# Reading an antibody interface on the enteropeptidase CUB domain

The surface covered by this antibody Fv has two parts: a stretch of strands bearing hydrophobic side chains among charged ones, and a neighboring acidic loop. It belongs to a CUB domain of human enteropeptidase.

Target sequence: CGGPFELWEPNTTFSSTNFPNSYPNLAFCVWILNAQKGKNIQLHFQEFDLENINDVVEIRDGEEADSLLLAVYTGPGPVKDVFSTTNRMTVLLITNDVLARGGFKANFTTG

Starting Fv: VH: QVQLVQSGAEVKKPGASVKVSCKAFGYTFTRTYIHWVRQAPGQGLEWVGWIFPFDGNTRYAQKFQGRVTMTRDTSISTAYMELSRLRSDDTAVYYCARARGFTGSRLGSWGQGTMVTVSS VL: DIQMTQSPSSVSASVGDRVTIACQASQYFNNKFNWYQQRPGKAPQLLIYKVSNLQSGVPSRFSGSGSGTDFTLTINSLQPEDFATYYCQQDDDGPLTFGGGTKLEIK

Computed backbone of the complex, before any changes:
Amino acid sequence: CGGPFELWEPNTTFSSTNFPNSYPNLAFCVWILNAQKGKNIQLHFQEFDLENINDVVEIRDGEEADSLLLAVYTGPGPVKDVFSTTNRMTVLLITNDVLARGGFKANFTTG
Amino acid sequence: QVQLVQSGAEVKKPGASVKVSCKAFGYTFTRTYIHWVRQAPGQGLEWVGWIFPFDGNTRYAQKFQGRVTMTRDTSISTAYMELSRLRSDDTAVYYCARARGFTGSRLGSWGQGTMVTVSS
Amino acid sequence: DIQMTQSPSSVSASVGDRVTIACQASQYFNNKFNWYQQRPGKAPQLLIYKVSNLQSGVPSRFSGSGSGTDFTLTINSLQPEDFATYYCQQDDDGPLTFGGGTKLEIK
Repeated sequence: CGGPFELWEPNTTFSSTNFPNSYPNLAFCVWILNAQKGKNIQLHFQEFDLENINDVVEIRDGEEADSLLLAVYTGPGPVKDVFSTTNRMTVLLITNDVLARGGFKANFTTG
Repeated sequence: QVQLVQSGAEVKKPGASVKVSCKAFGYTFTRTYIHWVRQAPGQGLEWVGWIFPFDGNTRYAQKFQGRVTMTRDTSISTAYMELSRLRSDDTAVYYCARARGFTGSRLGSWGQGTMVTVSS
Repeated sequence: DIQMTQSPSSVSASVGDRVTIACQASQYFNNKFNWYQQRPGKAPQLLIYKVSNLQSGVPSRFSGSGSGTDFTLTINSLQPEDFATYYCQQDDDGPLTFGGGTKLEIK
């Protein structure tokens, strides 16, 4: 995927690899969203279309591998916004070895 | 609670191979890197390599390239390090350690260590 | 590879003392720099990450600082459990390197 990607600017749009074309199979892609200390992160998916069950987007409250799991999204969208309780949020795209869809396009704001 | 449990101590002759296991508990095994670090008696820490359990990709320190193989079995959340053509200077405690972040090498959880003794 | 040089290699100190341990990188790198504590007979434990952030559960008497190529670990008011060996480590992608260690002994 060319990551992990660290994003600092609020209202930055980011997308799955190859969007709007199909994301790669057998992928482990990482986006770390950063806010100023004391601020939270709101994640919004503008577009979301994953292969059901086997391909997921995991969203975690922090930058650690064992940070609290906030959501696991799969299948076609739309999906709900996700809110962090910390100034870091991690978005993971984890895909199996078959069947891909168009992926996702997202942005985040800070507050 | 994150825990890494390693296999027991080994005594080997020069020229043999050793395979050390590291079983992971308390987190999703495929989400972060497992590193192997060794420590000869009275010496400092020496990085051996890492494996990424999601896809099995590895990277080895140049010193060990060609003699070390790292593997994993995701069905039992276990990583392995095999070191071949052992020499007396391979005598060390071998640790597995889990990276805390999705990136980098902050080794936040360590196994108890496995003593490998190579003696003629 | 980035080599890490720690100094001193050993230090003797008393309970209550302030101790500073230095680590120097062979070339400039980013702030992915960590400290580990290793008590006798135990595995190392992460103490400080990203130069100055304390790992959860680490007492506030520990602090880290530095930038560029020069980094320090400071222990204020040493406690009996702080007598251990301390290692610095660069946290770059690929090959990791550790410093040679600093053994902190009771005086």

All structures and binding outcomes here are computed predictions, not measurements.

Residues are numbered sequentially along each chain, not by an antibody scheme. Binder residues carry the prefix VH or VL, and those without it are the target's. Each variant is made from, and compared with, the parent, meaning the best design so far.

## 1. VH Phe102

Is the variant with valine in place of VH Phe102 a poorer binder than the parent?

Yes, it is predicted to be poorer. The phenylalanine, in CDR-H3, lies between the target's strands (Phe28, Val30, Arg60, Thr90, Leu92) and its acidic loop (Glu63, Glu64, Ala65). Valine reaches only Phe28, Val30 and Ala65, and is probably too short to fill this pocket.

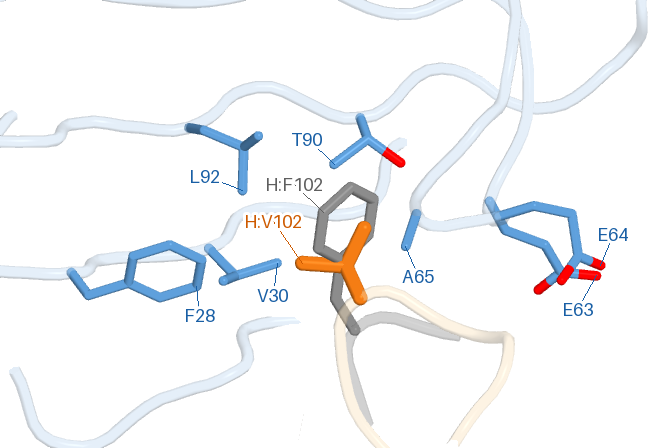
Valine (orange) in place of VH Phe102 (gray), with target Phe28, Val30, Glu63, Glu64, Ala65, Thr90 and Leu92 (blue). Throughout, dashed lines are the polar contacts of just the one model drawn; the discussion ignores those that don't recur across predictions.

## 2. VH Thr32

Does the variant with glycine in place of VH Thr32 bind at least as well as the parent?

No, its predicted binding falls short. This CDR-H1 threonine rests against target Ala65, a contact glycine cannot keep. The salt bridge from VH Arg100 to Glu64 also goes, as does some packing on Leu26 and Ile94, perhaps because a more flexible loop unsettles its neighbors.

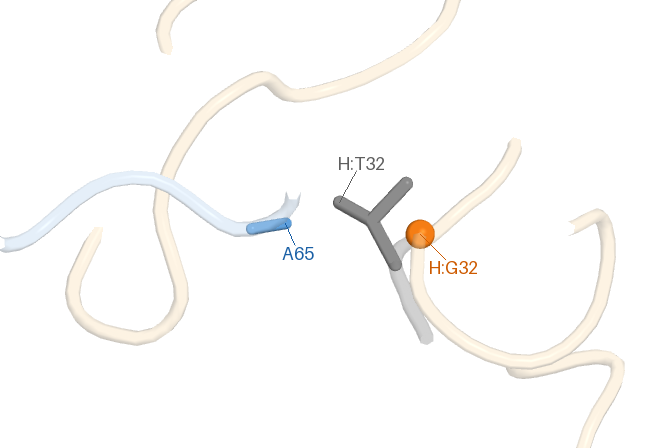
Glycine in place of VH Thr32, with target Ala65.

## 3. VH Phe102

How does tryptophan in place of VH Phe102 affect binding strength?

Computed binding strength decreases. The larger ring adds contacts with target Pro4 and Ile32, and hydrogen bonds to Thr90 and the Glu63 backbone. However, VH Phe54 in CDR-H2 loses its hold on Leu26, Ala27 and Ile94, suggesting that the extra bulk fits only at the expense of packing elsewhere.

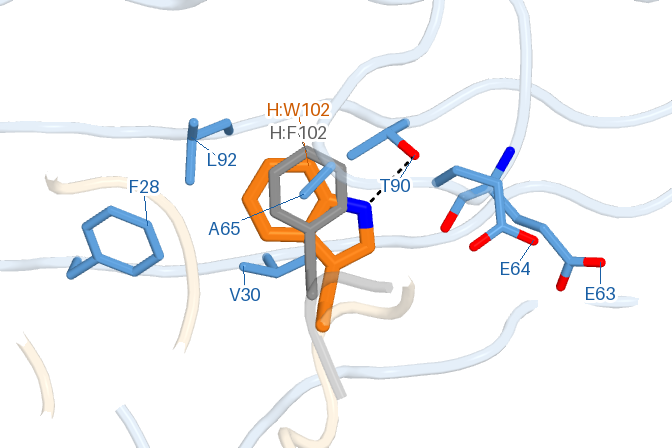
Tryptophan in place of VH Phe102, with target residues including Phe28, Glu63 and Thr90.

## 4. VH Arg31 and VH Gly101

Is binding worse or better with tyrosine in place of VH Arg31 and serine in place of VH Gly101?

Better, by prediction, and this variant becomes the parent. The CDR-H1 arginine pairs with target Glu58 but sits near the positive Arg60. Tyrosine keeps the packing on Phe28 and Ile94 and hydrogen-bonds to Glu58 without carrying a charge. The CDR-H3 serine, like the glycine, only grazes the acidic loop. Either mutation, or both, could account for the gain.

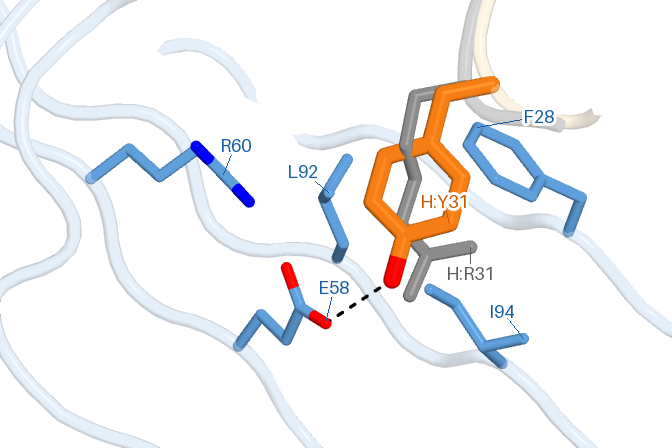
Tyrosine in place of VH Arg31, with target Phe28, Glu58, Arg60, Leu92 and Ile94.

## 5. VH Tyr27

Does histidine in place of VH Tyr27 make a poorer binder than the parent?

Yes, a poorer one is predicted. The CDR-H1 tyrosine just brushes target Asp66, while histidine has no lasting contact. VH Gln1 and VH Thr28 gain hydrogen bonds to Asp66, but VH Phe54, VH Phe102 and VH Thr103 each lose some packing. The tyrosine may help set how the binder sits.

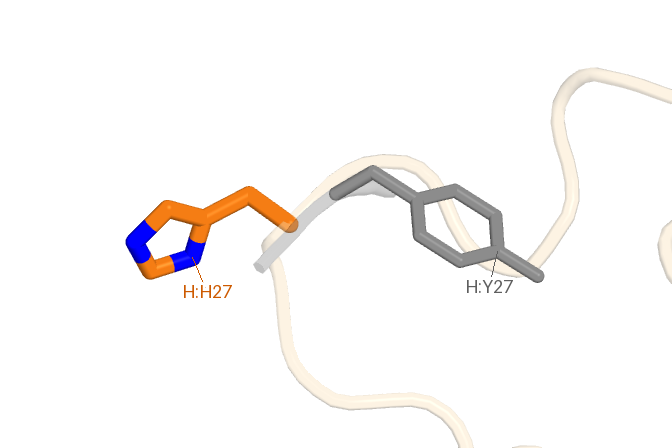
Histidine in place of VH Tyr27, with the parent superimposed on the variant's pose.

## 6. VH Phe102

With the parent as the bar, does the variant with tyrosine in place of VH Phe102 clear it?

No, its modelled binding falls short. Tyrosine keeps the ring's packing partners and adds hydrogen bonds to target Arg60 and the Ala65 backbone, so the contacts do not explain the loss. Burying the hydroxyl may cost more than those bonds repay.

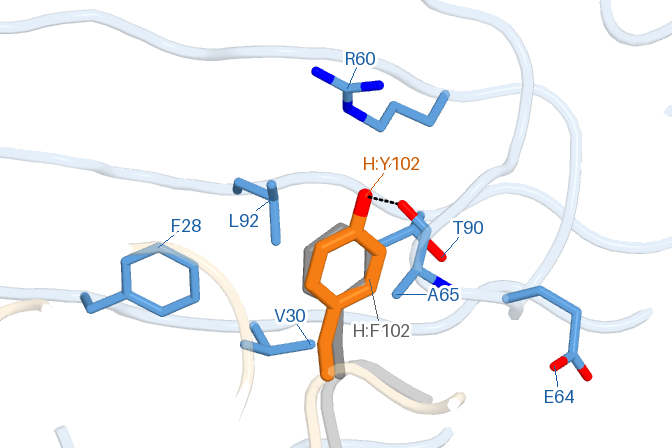
Tyrosine in place of VH Phe102, with target residues including Phe28, Arg60 and Ala65.

## 7. VH Thr32

What does serine in place of VH Thr32 do to binding strength?

Predicted strength increases slightly, and the serine is carried forward. In this background both residues only skim target Ala65, so threonine's methyl group seems dispensable. VH Arg106 gains a salt bridge to Glu63, which may contribute to the small gain.

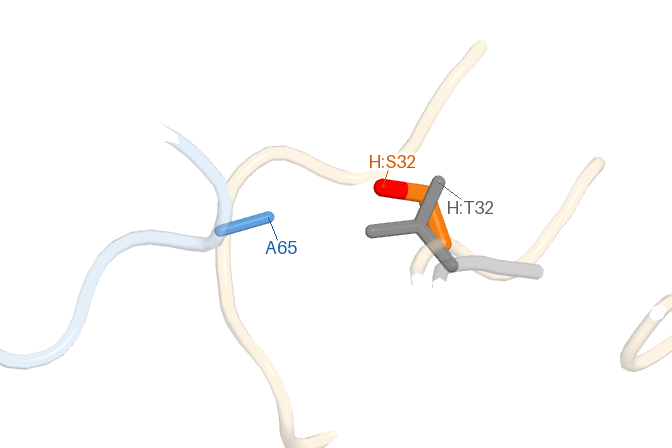
Serine in place of VH Thr32, with target Ala65.

## 8. VH Arg106

Is binding worse or better with tyrosine in place of VH Arg106?

It is predicted to be better, and this variant becomes the parent. The CDR-H3 arginine forms salt bridges with target Glu63 and Glu64. Tyrosine instead lies against Glu64 and hydrogen-bonds to it, while VH Phe102 gains packing and a backbone hydrogen bond with Glu63. A close fit may matter more here than opposite charge.

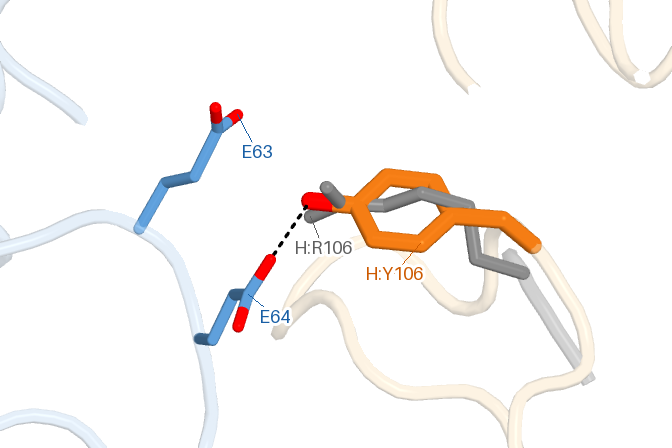
Tyrosine in place of VH Arg106, with target Glu63 and Glu64.

## 9. VH Tyr27 and VL Lys50

Is the variant with asparagine in place of VH Tyr27 and tryptophan in place of VL Lys50 a poorer binder?

Yes, it is computed to be poorer. Asparagine gives up the faint contact with target Asp66, and tryptophan, in CDR-L2, trades a salt bridge to Glu63 for a hydrogen bond. VH Tyr31 also loses its contacts with Glu58 and Ile94, a plausible cost that cannot be assigned to either mutation alone.

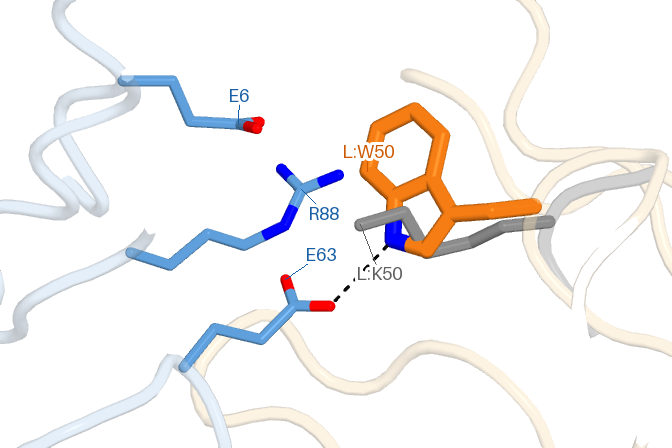
Tryptophan in place of VL Lys50, with target Glu6, Glu63 and Arg88.

## 10. VH Arg98

Does histidine in place of VH Arg98 give a binder at least as good as the parent?

No, it is expected to fall short. This CDR-H3 arginine forms a salt bridge with target Asp66. Histidine, shorter and mostly uncharged, makes no stable contact. Nothing else changes at the interface, which points to the lost bridge as the cause.

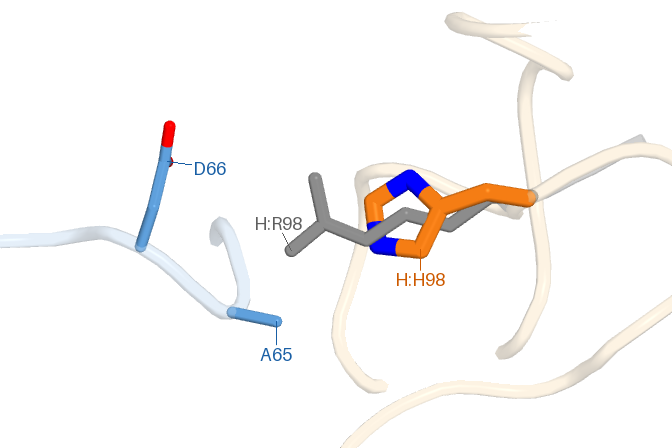
Histidine in place of VH Arg98, with target Ala65 and Asp66.

## 11. VH Arg100 and VH Phe102

How do histidine in place of VH Arg100 and leucine in place of VH Phe102 affect binding strength?

Predicted strength is about the same, and the parent stays. Histidine loses the salt bridge and packing with target Glu64 but retains the backbone hydrogen bond to Ala65. Leucine keeps most of phenylalanine's contacts, including Thr90 and Leu92, which valine misses. With enough reach, an aromatic ring may be unnecessary.

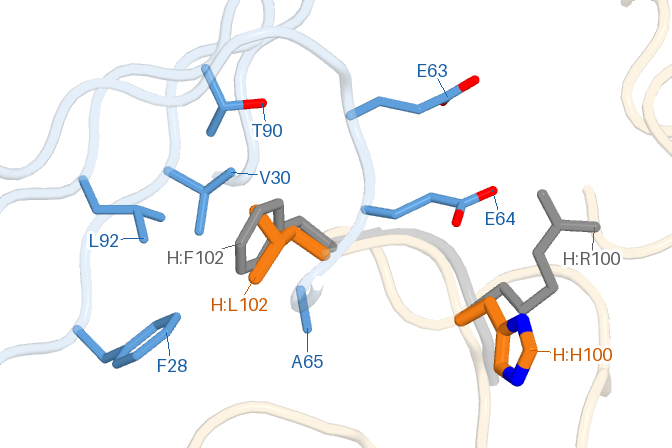
Histidine in place of VH Arg100 and leucine in place of VH Phe102, with target residues including Glu64, Ala65 and Leu92.

## 12. VH Tyr31

Is binding worse or better with lysine in place of VH Tyr31?

Neither: modelled binding is essentially unchanged, and tyrosine stays. Lysine keeps contact with target Phe28, loses Ile94 and forms a salt bridge with Glu58. It also brings positive charge back near Arg60, so relief of that repulsion is a doubtful explanation for variant 4.

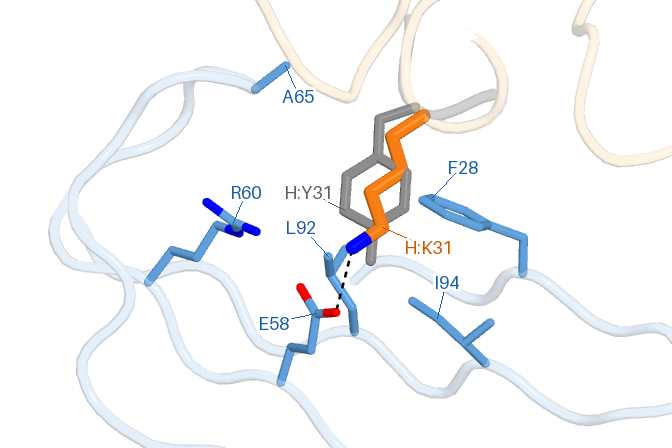
Lysine in place of VH Tyr31, with target residues including Phe28, Glu58 and Arg60.

## 13. VH Tyr31 and VH Phe102

Do phenylalanine in place of VH Tyr31 and tyrosine in place of VH Phe102 make a poorer binder?

Yes, the prediction is poorer. Without its hydroxyl, the ring at VH 31 still meets target Phe28 and Ile94 but loses Glu58. Tyrosine at VH 102 again bonds to the Ala65 backbone. That mutation is unfavorable alone in variant 6, so the cost of losing Glu58 remains uncertain.

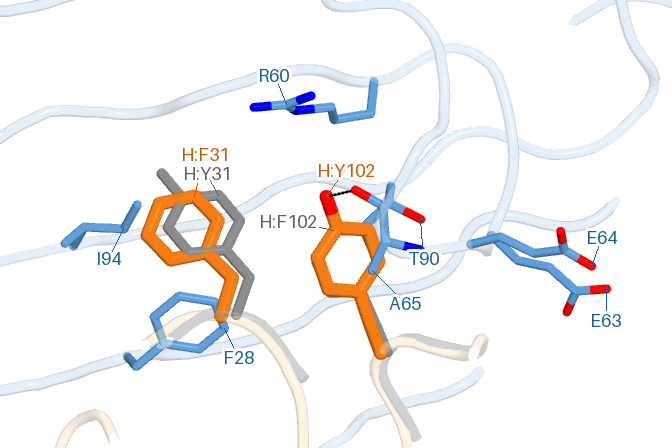
Phenylalanine in place of VH Tyr31 and tyrosine in place of VH Phe102, with target residues including Phe28, Ala65 and Ile94.

## 14. VH Ser101 and VL Pro95

Does the variant with glycine in place of VH Ser101 and isoleucine in place of VL Pro95 at least equal the parent?

No, its computed binding falls short. Glycine gains a backbone hydrogen bond to target Glu64, which serine hardly touches, but VH Arg100 and VH Thr103 lose packing and VL Lys32 loses a salt bridge to Glu6. Neither residue at VL 95, in CDR-L3, engages the target. The serine or the proline may support loop shape, but their effects are not separated.

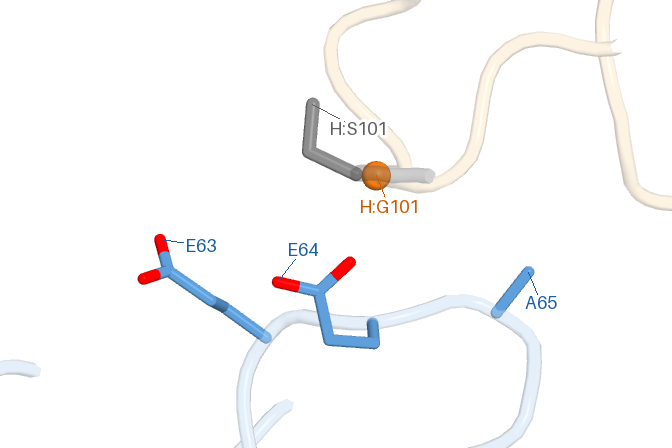
Glycine in place of VH Ser101, with target Glu63, Glu64 and Ala65.

## 15. VH Ile34 and VL Val51

What do methionine in place of VH Ile34 and isoleucine in place of VL Val51 do to binding strength?

Predicted strength is essentially unaffected, and neither is kept. These CDR-H1 and CDR-L2 positions stay hydrophobic and have no persistent contact with the target before or after.

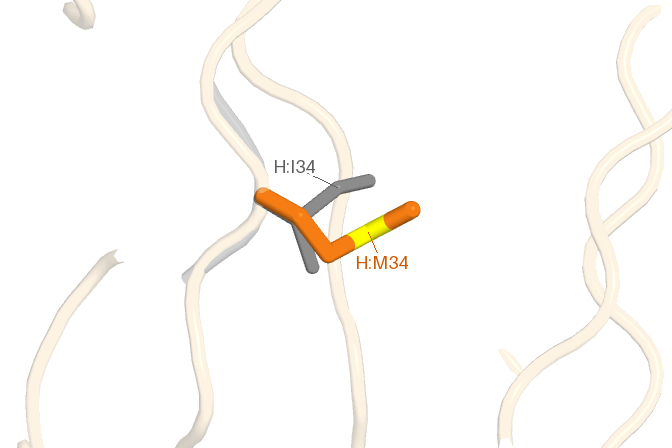
Methionine in place of VH Ile34, with no target residue near enough to show.

## 16. VL Lys50

Is binding worse or better with histidine in place of VL Lys50?

Neither, by prediction, so lysine stays. Lysine pairs with target Glu63 but lies near the positive Arg88, whereas histidine scarcely meets either. Losing an attraction and a repulsion together may even out, and new contacts from VH Tyr106 to Glu63 may also compensate.

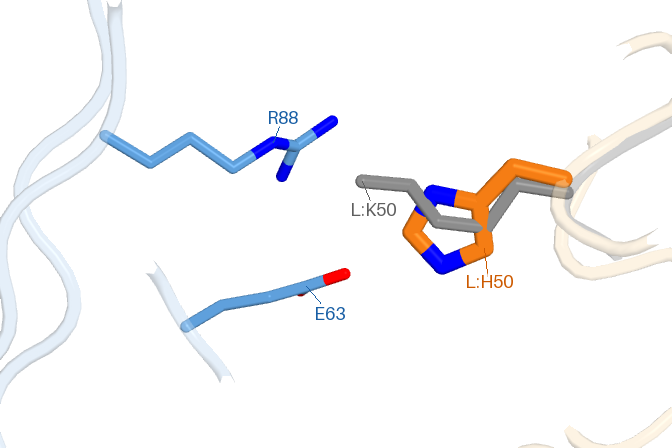
Histidine in place of VL Lys50, with target Glu63 and Arg88.

## 17. VH Arg100

Is the variant with asparagine in place of VH Arg100 a poorer binder than the parent?

No, it is predicted to be roughly equivalent, and the parent stays. Asparagine gives up the salt bridge to target Glu64 but still rests against that residue and keeps the backbone bond to Ala65. As in variant 11, the charge appears dispensable.

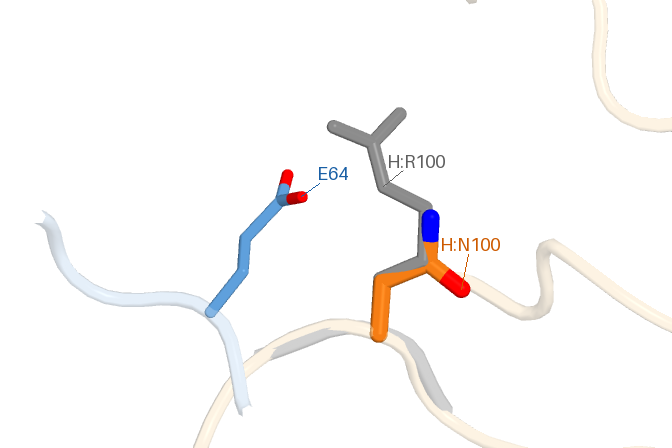
Asparagine in place of VH Arg100, with target Glu64.

## 18. VH Ser101 and VL Tyr49

Does the variant with histidine in place of both VH Ser101 and VL Tyr49 bind at least as well as the parent?

Yes, its predicted binding about matches, though it is not adopted. Histidine at VH 101 turns a glancing contact with target Glu63 into packing and a hydrogen bond. At framework position VL 49, either ring merely brushes Glu64. The added contacts bring no evident net benefit.

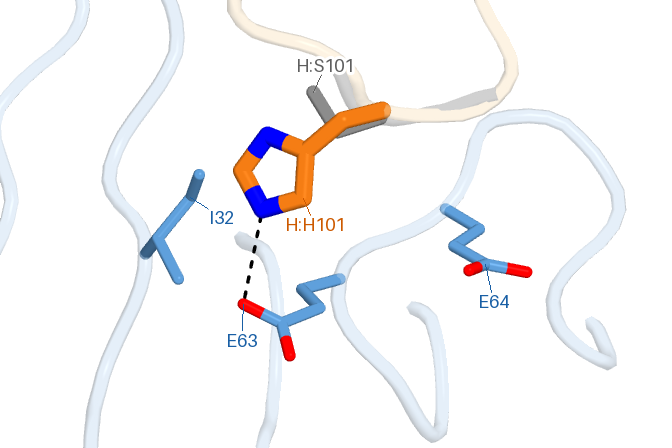
Histidine in place of VH Ser101, with target Ile32, Glu63 and Glu64.

## 19. VL Asn30

How does serine in place of VL Asn30 affect binding strength?

Computed strength is about the same, and the parent stays. Neither side chain at this CDR-L1 position holds a contact with the target. VH Thr103 picks up packing on Glu6 and Ile32, to no apparent effect.

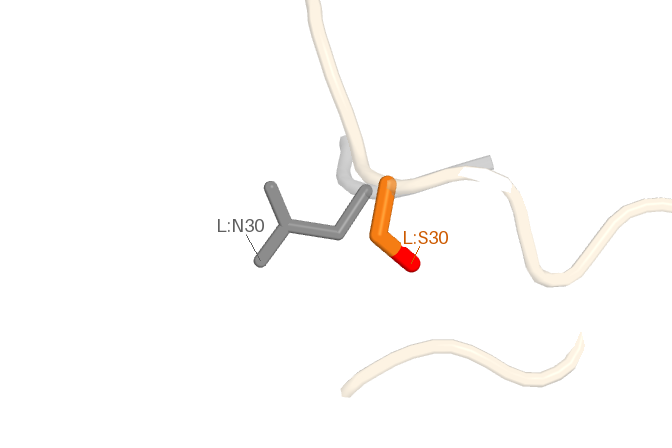
Serine in place of VL Asn30, with no target residue near enough to show.

## The resulting design and what the target wants

The best design is variant 8, predicted to bind far better than the starting Fv and with a confidently modelled interface. It carries tyrosine in place of VH Arg31, serine in place of VH Thr32, serine in place of VH Gly101 and tyrosine in place of VH Arg106.

Final Fv: VH: QVQLVQSGAEVKKPGASVKVSCKAFGYTFTYSYIHWVRQAPGQGLEWVGWIFPFDGNTRYAQKFQGRVTMTRDTSISTAYMELSRLRSDDTAVYYCARARSFTGSYLGSWGQGTMVTVSS VL: DIQMTQSPSSVSASVGDRVTIACQASQYFNNKFNWYQQRPGKAPQLLIYKVSNLQSGVPSRFSGSGSGTDFTLTINSLQPEDFATYYCQQDDDGPLTFGGGTKLEIK

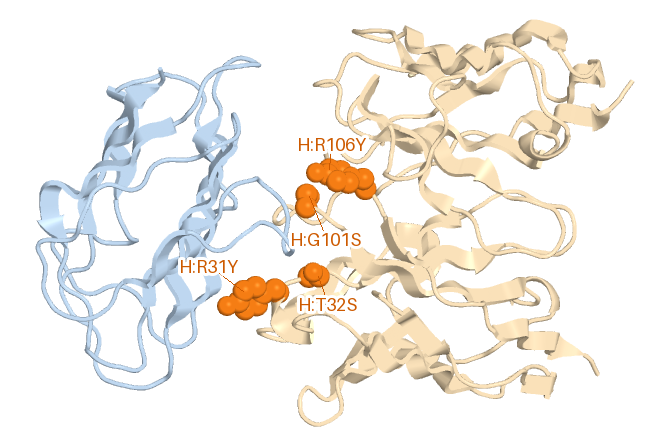
The final complex, with the target pale blue, the binder pale orange and the side chains that differ from the start as orange spheres.

The predictions favor a well-fitted hydrophobic side chain at VH 102, between the target's strands and acidic loop. Phenylalanine suits it, and leucine is tolerated in the one pairing tried. On the strands, VH Phe52 and VH Phe54 cover target Phe28, though neither is varied. Beside them, VH 31 does about equally well with tyrosine or lysine, both of which touch Phe28 and offer Glu58 a polar partner.

Along the acidic loop, the predictions favor arginine at VH 98 for Asp66, tyrosine at VH 106 for Glu64 and, slightly, serine at VH 32 near Ala65. VH 100 holds Ala65 through its backbone and accepts other side chains. Positive charge is therefore useful only selectively: it is favored at VH 98, optional at VH 100 and VL 50, and outdone by tyrosine at VH 106.

The predictions argue against valine, tryptophan or tyrosine at VH 102, glycine at VH 32, histidine at VH 98 and replacing VH Tyr27. They also caution against adding hydrogen bonds for their own sake, since in the pocket around VH 102 the plain nonpolar ring fares better than either ring that adds them.